# Designing an antibody Fv against a response regulatory domain-containing protein

The target is a response regulatory domain-containing protein from Alphaproteobacteria.

Target sequence: MGRSRFPQRHGAVIVDDNTLLMMDAMDIAEEAGLVAYGARNADEAIRLLEAQPDIRILFTDVQMSGSMDGYRLAATVRSRWPNVRILVTSGVRPPAGDELPEDSLFFFKPYPHQAVMSAMAQATV

Starting Fv, numbered sequentially along each chain: VH: QVQLVQSGAEVKKPGASVKVSCKASGYTYTSPRINWVRQAPRQGLEWMGMISADSGFTRYAQKFKDRVTMTRDTSTSTVYMELSSLRSEDTAVYYCARHGGYSMAIDFAYWGQGTLVTVSS VL: DIVMTQTPLSLSVTPGQPASISCRSSESLLYNGGFTLLYWYLHKPGQPPQLLIYLVSNRFSGVPDRFSGSGSGTDFTLKISRVEAEDVGVYYCMQKTQRSYTFGGGTKVEIK

Backbone model:
Amino acid sequence: MGRSRFPQRHGAVIVDDNTLLMMDAMDIAEEAGLVAYGARNADEAIRLLEAQPDIRILFTDVQMSGSMDGYRLAATVRSRWPNVRILVTSGVRPPAGDELPEDSLFFFKPYPHQAVMSAMAQATV
Amino acid sequence: QVQLVQSGAEVKKPGASVKVSCKASGYTYTSPRINWVRQAPRQGLEWMGMISADSGFTRYAQKFKDRVTMTRDTSTSTVYMELSSLRSEDTAVYYCARHGGYSMAIDFAYWGQGTLVTVSS
Amino acid sequence: DIVMTQTPLSLSVTPGQPASISCRSSESLLYNGGFTLLYWYLHKPGQPPQLLIYLVSNRFSGVPDRFSGSGSGTDFTLKISRVEAEDVGVYYCMQKTQRSYTFGGGTKVEIK
Repeated sequence: MGRSRFPQRHGAVIVDDNTLLMMDAMDIAEEAGLVAYGARNADEAIRLLEAQPDIRILFTDVQMSGSMDGYRLAATVRSRWPNVRILVTSGVRPPAGDELPEDSLFFFKPYPHQAVMSAMAQATV
Repeated sequence: QVQLVQSGAEVKKPGASVKVSCKASGYTYTSPRINWVRQAPRQGLEWMGMISADSGFTRYAQKFKDRVTMTRDTSTSTVYMELSSLRSEDTAVYYCARHGGYSMAIDFAYWGQGTLVTVSS
Repeated sequence: DIVMTQTPLSLSVTPGQPASISCRSSESLLYNGGFTLLYWYLHKPGQPPQLLIYLVSNRFSGVPDRFSGSGSGTDFTLKISRVEAEDVGVYYCMQKTQRSYTFGGGTKVEIK
């Protein structure tokens, strides 16, 4: 927390139960000029979205433990926060045509860091 | 095997600039982020900044931001650190370093051999 | 910038005895997402520094299990359960929570 003479930066919530992958994605979001928030499951991600109105990006893994997977989380977030841009990653096959909300982006693992960073930077325009 | 090979030692006068190179070799699984760290005689380690070799994104320590420039040449897998307006207190061994494995969270896992820069009048 | 303060400045240790090094930060090293971005390095004479511990307590590949890290918030400790001759050098803690990395002043470990 600090005083700002400029508009606050937008936030990104990063959802992955793999600690190292989560930290990598959080670093990418910071390179894109965003404030990164990490969550290990969908419930933590939803609590962050409820608490942090600056969040404009969800970047979630598909395969994760907890109450819902990343596809279901993406659908929930589109419904409750329509202004949040949705980015999804998986080491499994790409989603079928209706598995993700419209205008969602998908990144197959291992993803190029520059591609994800560019997508995050563009998502706040 | 990741290796970081740095350019050789340099002797400079106050007010000059020095440009140190760091060439990466071996396989990488992600776009490398290269950090620069120096150690002056009888002093500790001091981070100077970093460059993302694929994007060219840089972040500099506040102490150096007006004097340091980091660049890359993707065709030779080489990054450069240039320090200008040298002073005697810039005499140090300069290291490049990168993260290990597949994760930037395992930071400064691989180091170059170091480049001694001596600034004397 | 976050100031990293190490104590002691030097240790002389009888071989086989434990050593403990403290690192204190001027601000919490807790990062968004619940991680603590604290690292330990060993700088042996004539070699580049080497990574020992990442994220407070994780040993890097090839680091012997006699090295362990612990701590939270602003207070961190590196322990060597039995110091050996190859452990001689200067130990540094490092943080990166403010997108600017700072090292502690170093702790020199010597064998008596």

Every structure and every verdict on binding here comes from computation, with no experiment behind it.

1. The first round tries heavy-chain Met104Glu in CDR-H3, and the predicted effect is negative. A flexible, hydrophobic side chain becomes an acid, but neither version can be placed reliably on the target, so contacts offer no explanation. The starting design remains the template, the best design so far and the base for the next mutation.

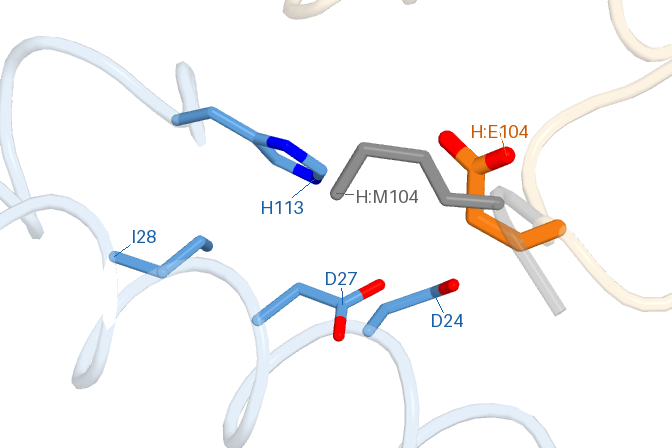
Heavy-chain Met104Glu, with the old side chain in gray, the new one in orange, and target Asp24, Asp27, Ile28 and His113 in blue. Each close-up shows one of several predicted models, with close polar atoms joined by dashes; the text follows the consensus of the predictions, so the two can differ.

2. Light-chain Leu55Tyr, in CDR-L2, also has a negative predicted effect. Tyrosine is larger and more polar than leucine, but with the binding mode uncertain before and after, neither property can be blamed.

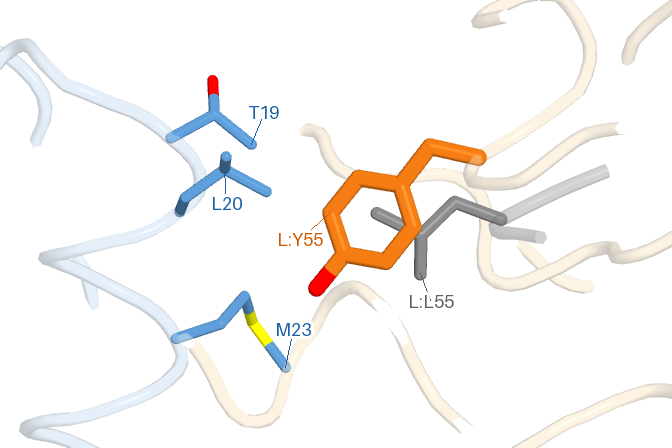
Light-chain Leu55Tyr, with target Thr19, Leu20 and Met23.

3. For light-chain Gly33Asp in CDR-L1, the prediction is negative. Aspartate adds charge and restricts the backbone more than glycine does, though the Fv still has no dependable position from which to judge either change.

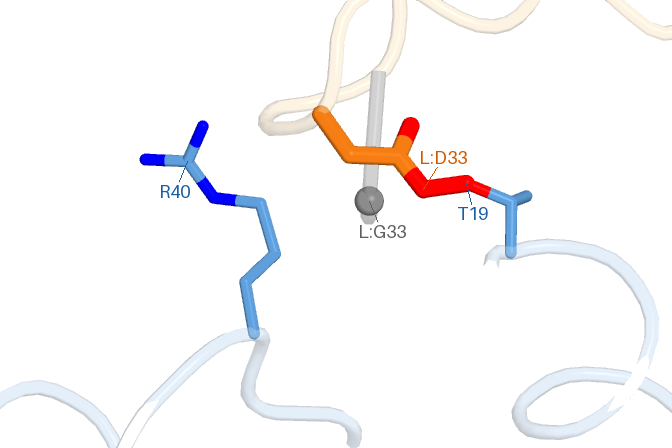
Light-chain Gly33Asp with target Thr19 and Arg40, the old binder overlaid on the new pose.

4. Light-chain Tyr31Asp, in the same loop, comes out negative too. Trading an aromatic ring for a short acid leaves the modelled complex unresolved, and the tyrosine stays.

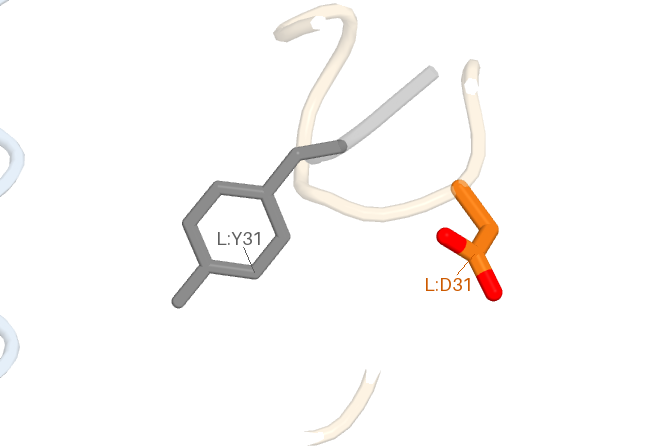
Light-chain Tyr31Asp, with the old binder overlaid on the new pose and no target residue near enough to draw.

5. Heavy-chain Arg33Trp changes CDR-H1, with a negative predicted effect. A positive charge gives way to a bulky ring. That may suit an acid-rich target poorly, but neither design docks clearly enough to tell.

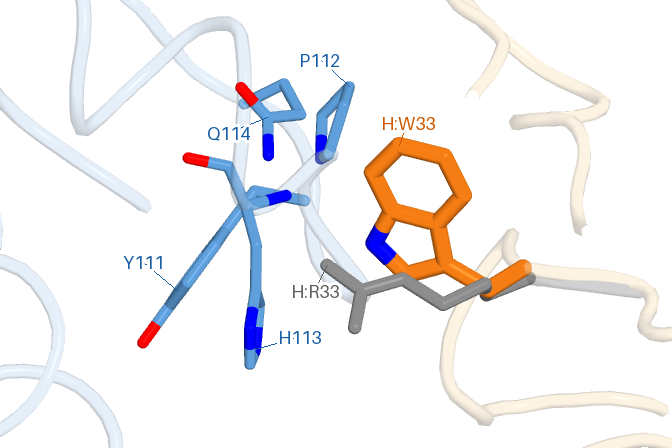
Heavy-chain Arg33Trp with target Tyr111, Pro112, His113 and Gln114, the old binder superimposed on the new pose.

6. The predicted effect of heavy-chain Ser31Asn, also in CDR-H1, is positive. The Fv now takes up a defined position on the target, yet the asparagine makes no lasting contact of its own. Any benefit may be indirect, perhaps through the shape of the loop. This design becomes the template.

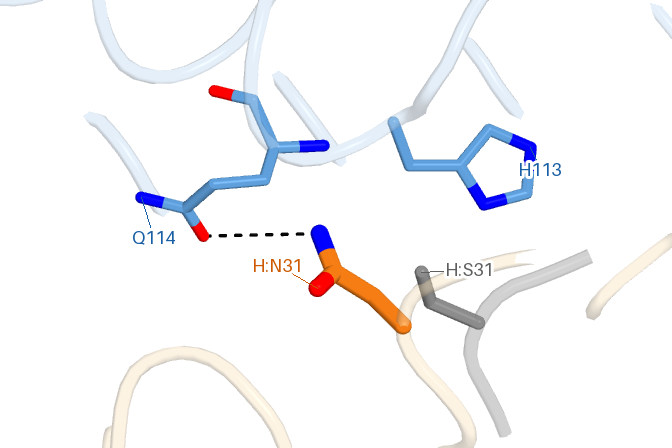
Heavy-chain Ser31Asn, shown with target His113 and Gln114.

7. Heavy-chain Tyr29Phe removes a hydroxyl from CDR-H1, and the prediction is negative. Neither ring engages the target consistently. The losses appear in CDR-H3, where heavy-chain Tyr102 gives up its hydrogen bond and packing with target His113, and the backbone of heavy-chain Ala105 no longer bonds to target Asp24. The hydroxyl may help support the binding loops, and the template keeps it.

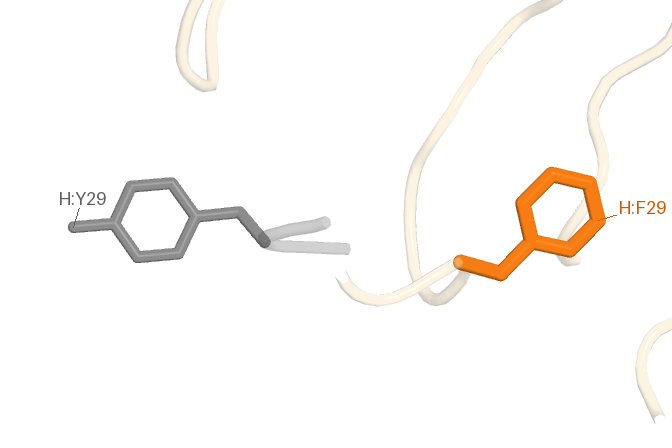
Heavy-chain Tyr29Phe, with the old binder laid over the new pose and no target residue in range.

8. Heavy-chain Met104Glu returns on the current template, where its predicted effect is strongly negative. The methionine rests against target Asp24 and His113 while its backbone hydrogen-bonds to that aspartate. With glutamate, the Fv loses its reliable placement altogether. A likely reason is that one acid now sits beside another, replacing packing with repulsion.

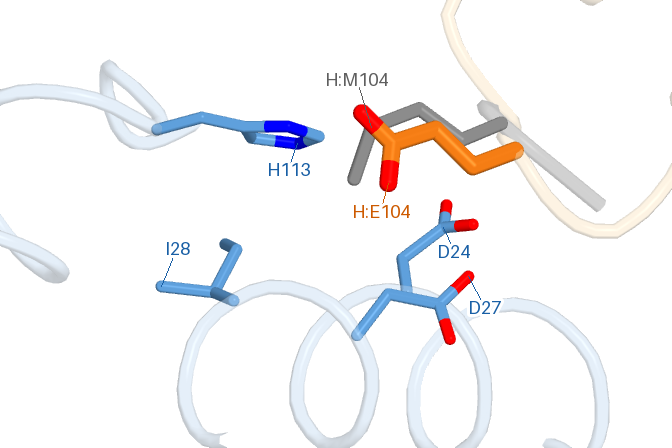
Heavy-chain Met104Glu among target Asp24, Asp27, Ile28 and His113.

9. Light-chain Gly34Leu, in CDR-L1, has a positive predicted effect. Glycine has no stable hold on the target, whereas leucine lies against target Met22, Gly38 and Arg40. Its branched hydrocarbon plausibly fills space that glycine leaves empty, and suits both a methionine and the nonpolar stem of an arginine. The mutation is carried forward.

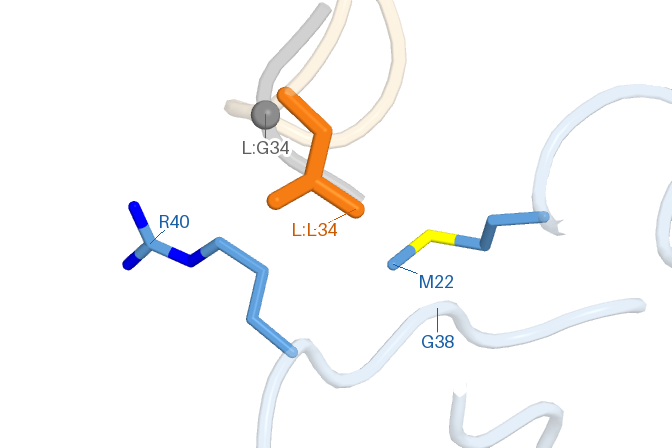
Light-chain Gly34Leu, with target Met22, Gly38 and Arg40.

10. With heavy-chain His99Arg, at the base of CDR-H3, the predicted effect is large and negative. The histidine has no persistent target contact, yet replacing it leaves the whole binding mode in doubt. The longer, charged arginine may disturb the loop that follows it. The template is unchanged.

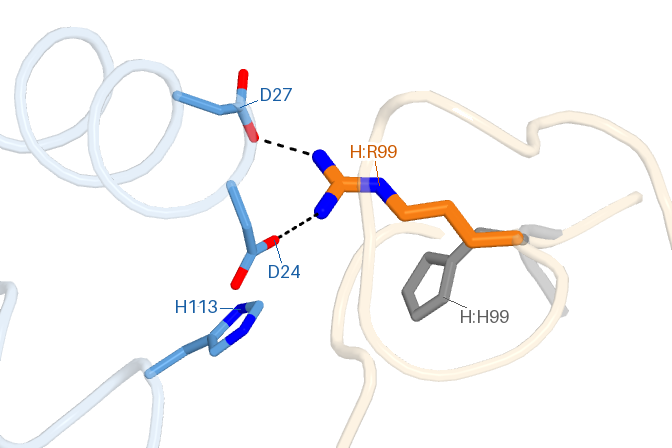
Heavy-chain His99Arg, with target Asp24, Asp27 and His113.

11. Heavy-chain Gly101Tyr, in CDR-H3, is predicted to be roughly neutral. Neither residue holds on to the target, but other contacts shift. Heavy-chain Ser103 and light-chain Asn32 gain hydrogen bonds to the target backbone at Leu20 and Gly38, respectively. Meanwhile, heavy-chain Tyr102 loses its packing against target Pro110 and its bonds to target His113 and the Tyr111 backbone. The changes seem to cancel, and the template keeps glycine.

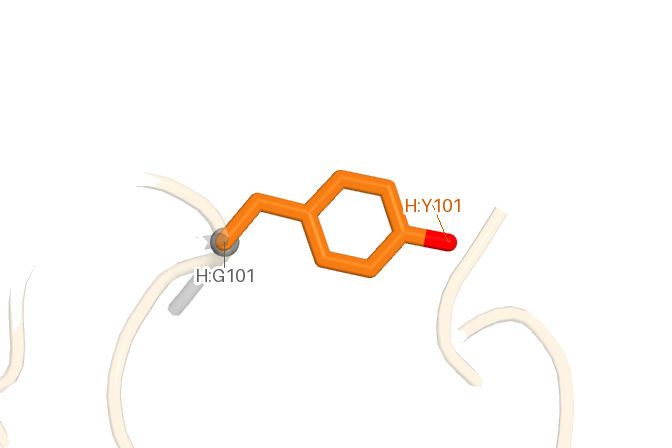
Heavy-chain Gly101Tyr, with no target residue close enough to show.

12. Heavy-chain Phe57Ala trims a CDR-H2 side chain, and the predicted effect is negative. The ring leans on target Glu31, a contact that alanine does not sustain. Hydrogen bonds also disappear between heavy-chain Arg33 and the target Asp27 backbone, and from heavy-chain Tyr102 to target His113 and the Tyr111 backbone. The phenylalanine, which appears to steady the wider interface, stays.

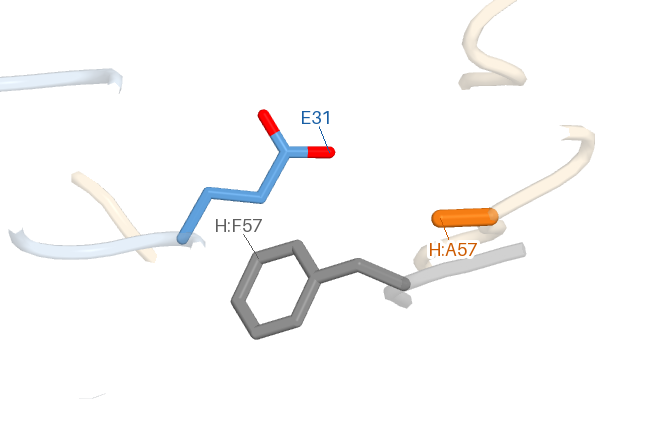
Heavy-chain Phe57Ala beside target Glu31.

13. Light-chain Asn32Gln, in CDR-L1, has a strongly positive predicted effect. Asparagine simply rests against target Met26, while glutamine hydrogen-bonds to the backbone of target Ala36 and Gly38. Both side chains end in an amide, so the extra methylene probably supplies the reach needed to pair with this strand. The result is the new template.

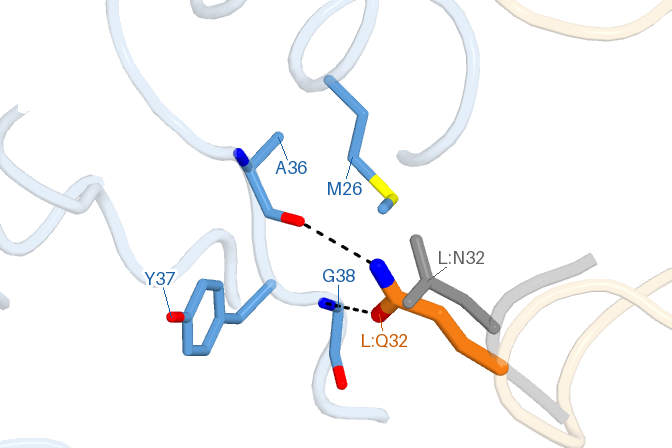
Light-chain Asn32Gln, with target Met26, Ala36, Tyr37 and Gly38.

14. This round retries heavy-chain Tyr29Phe on the updated template, and the prediction is again negative. Neither residue keeps a direct target contact, but this time heavy-chain Arg33 loses its hydrogen bond to the target Asp27 backbone. Although the casualty differs from those in round 7, both results fit an indirect supporting role for the hydroxyl. Tyrosine is retained.

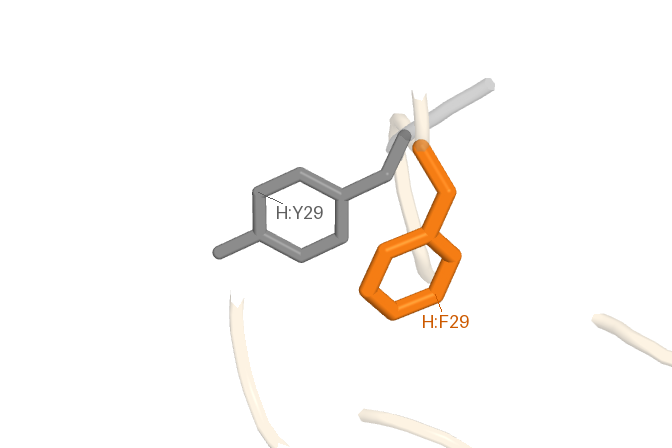
Heavy-chain Tyr29Phe, with no target residue within drawing distance.

15. Heavy-chain His99Arg also gets another try, with a strongly negative predicted effect. Unlike histidine, the arginine engages the target, forming a salt bridge with Asp27. Heavy-chain Met104 gains packing against that same aspartate, and heavy-chain Arg59 forms a salt bridge with target Glu30. However, heavy-chain Arg33 loses its bond to the target Asp27 backbone, and heavy-chain Tyr102 lets go of target Pro110 and the Tyr111 backbone. The new charge pairs apparently cost more in fit than they return, though these contacts may not explain the full drop. Histidine stays.

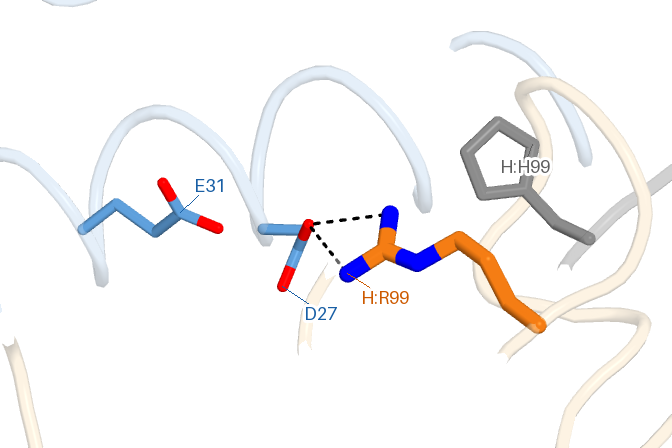
Heavy-chain His99Arg, with target Asp27 and Glu31.

16. For light-chain Leu37Ser in CDR-L1, the predicted effect is positive. Leucine sits against target Met23, which serine only grazes, and heavy-chain Ser103 also loses its packing with target Leu20. These lost contacts do not explain the gain, although a smaller side chain might relieve crowding. The mutation is kept.

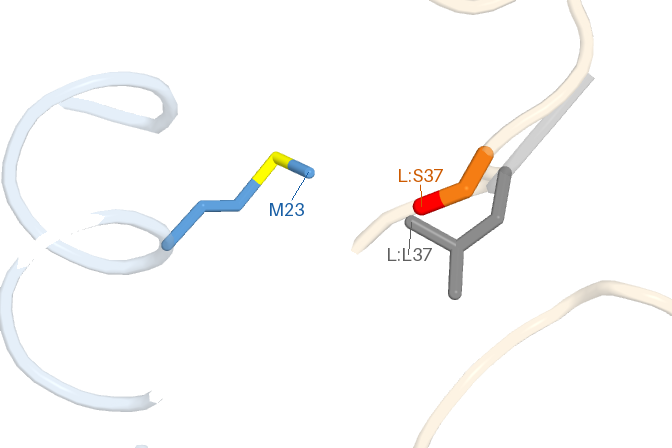
Light-chain Leu37Ser, shown with target Met23.

The best design overall is the one from round 16, which combines heavy-chain Ser31Asn with light-chain Asn32Gln, Gly34Leu and Leu37Ser. It is predicted to be far better than the starting Fv, and its interface is modelled with confidence.

Final Fv: VH: QVQLVQSGAEVKKPGASVKVSCKASGYTYTNPRINWVRQAPRQGLEWMGMISADSGFTRYAQKFKDRVTMTRDTSTSTVYMELSSLRSEDTAVYYCARHGGYSMAIDFAYWGQGTLVTVSS VL: DIVMTQTPLSLSVTPGQPASISCRSSESLLYQGLFTSLYWYLHKPGQPPQLLIYLVSNRFSGVPDRFSGSGSGTDFTLKISRVEAEDVGVYYCMQKTQRSYTFGGGTKVEIK

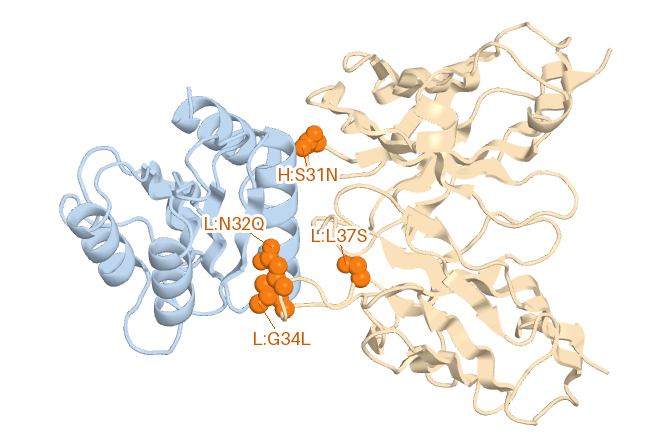
The whole final complex, with the target in pale blue, the binder in pale orange and the side chains that differ from the start as orange spheres.

So what does this target want from a binder? Along its acidic helix, the predictions favor hydrogen-bond donors and a well-placed positive charge. Heavy-chain Arg33 forms salt bridges with target Asp27 and Glu31, and that glutamate also takes hydrogen bonds from heavy-chain Ser52 and Ser55 and packing from the heavy-chain Phe57 ring. Target Asp24 bonds to heavy-chain Ser103 and the backbone of heavy-chain Met104 and Ala105. Nearby, heavy-chain Tyr102 combines aromatic packing with hydrogen bonding across target Pro110, Tyr111 and His113.

Over the target's methionines, the predictions favor hydrophobic side chains. Light-chain Tyr31, Leu34, Phe35 and Leu55 together cover target Met22, Met23 and Met26. Light-chain position 32 does better with glutamine, long enough to bond to the target's strand backbone, and light-chain position 37 with a small serine than with leucine. Heavy-chain Tyr29, Asn31 and His99 are preferred over the alternatives tried, despite making no lasting target contact.

The predictions argue against an acid at heavy-chain position 104, next to target Asp24, and against stripping the ring from heavy-chain position 57. They also disfavor arginine at heavy-chain position 99, even when it makes a salt bridge. Acids at light-chain positions 31 and 33, tyrosine at light-chain position 55 and tryptophan at heavy-chain position 33 fare poorly too, though they are tested only before a clear binding mode emerges. Throughout, a new contact has to be weighed against what it displaces elsewhere in the modelled interface.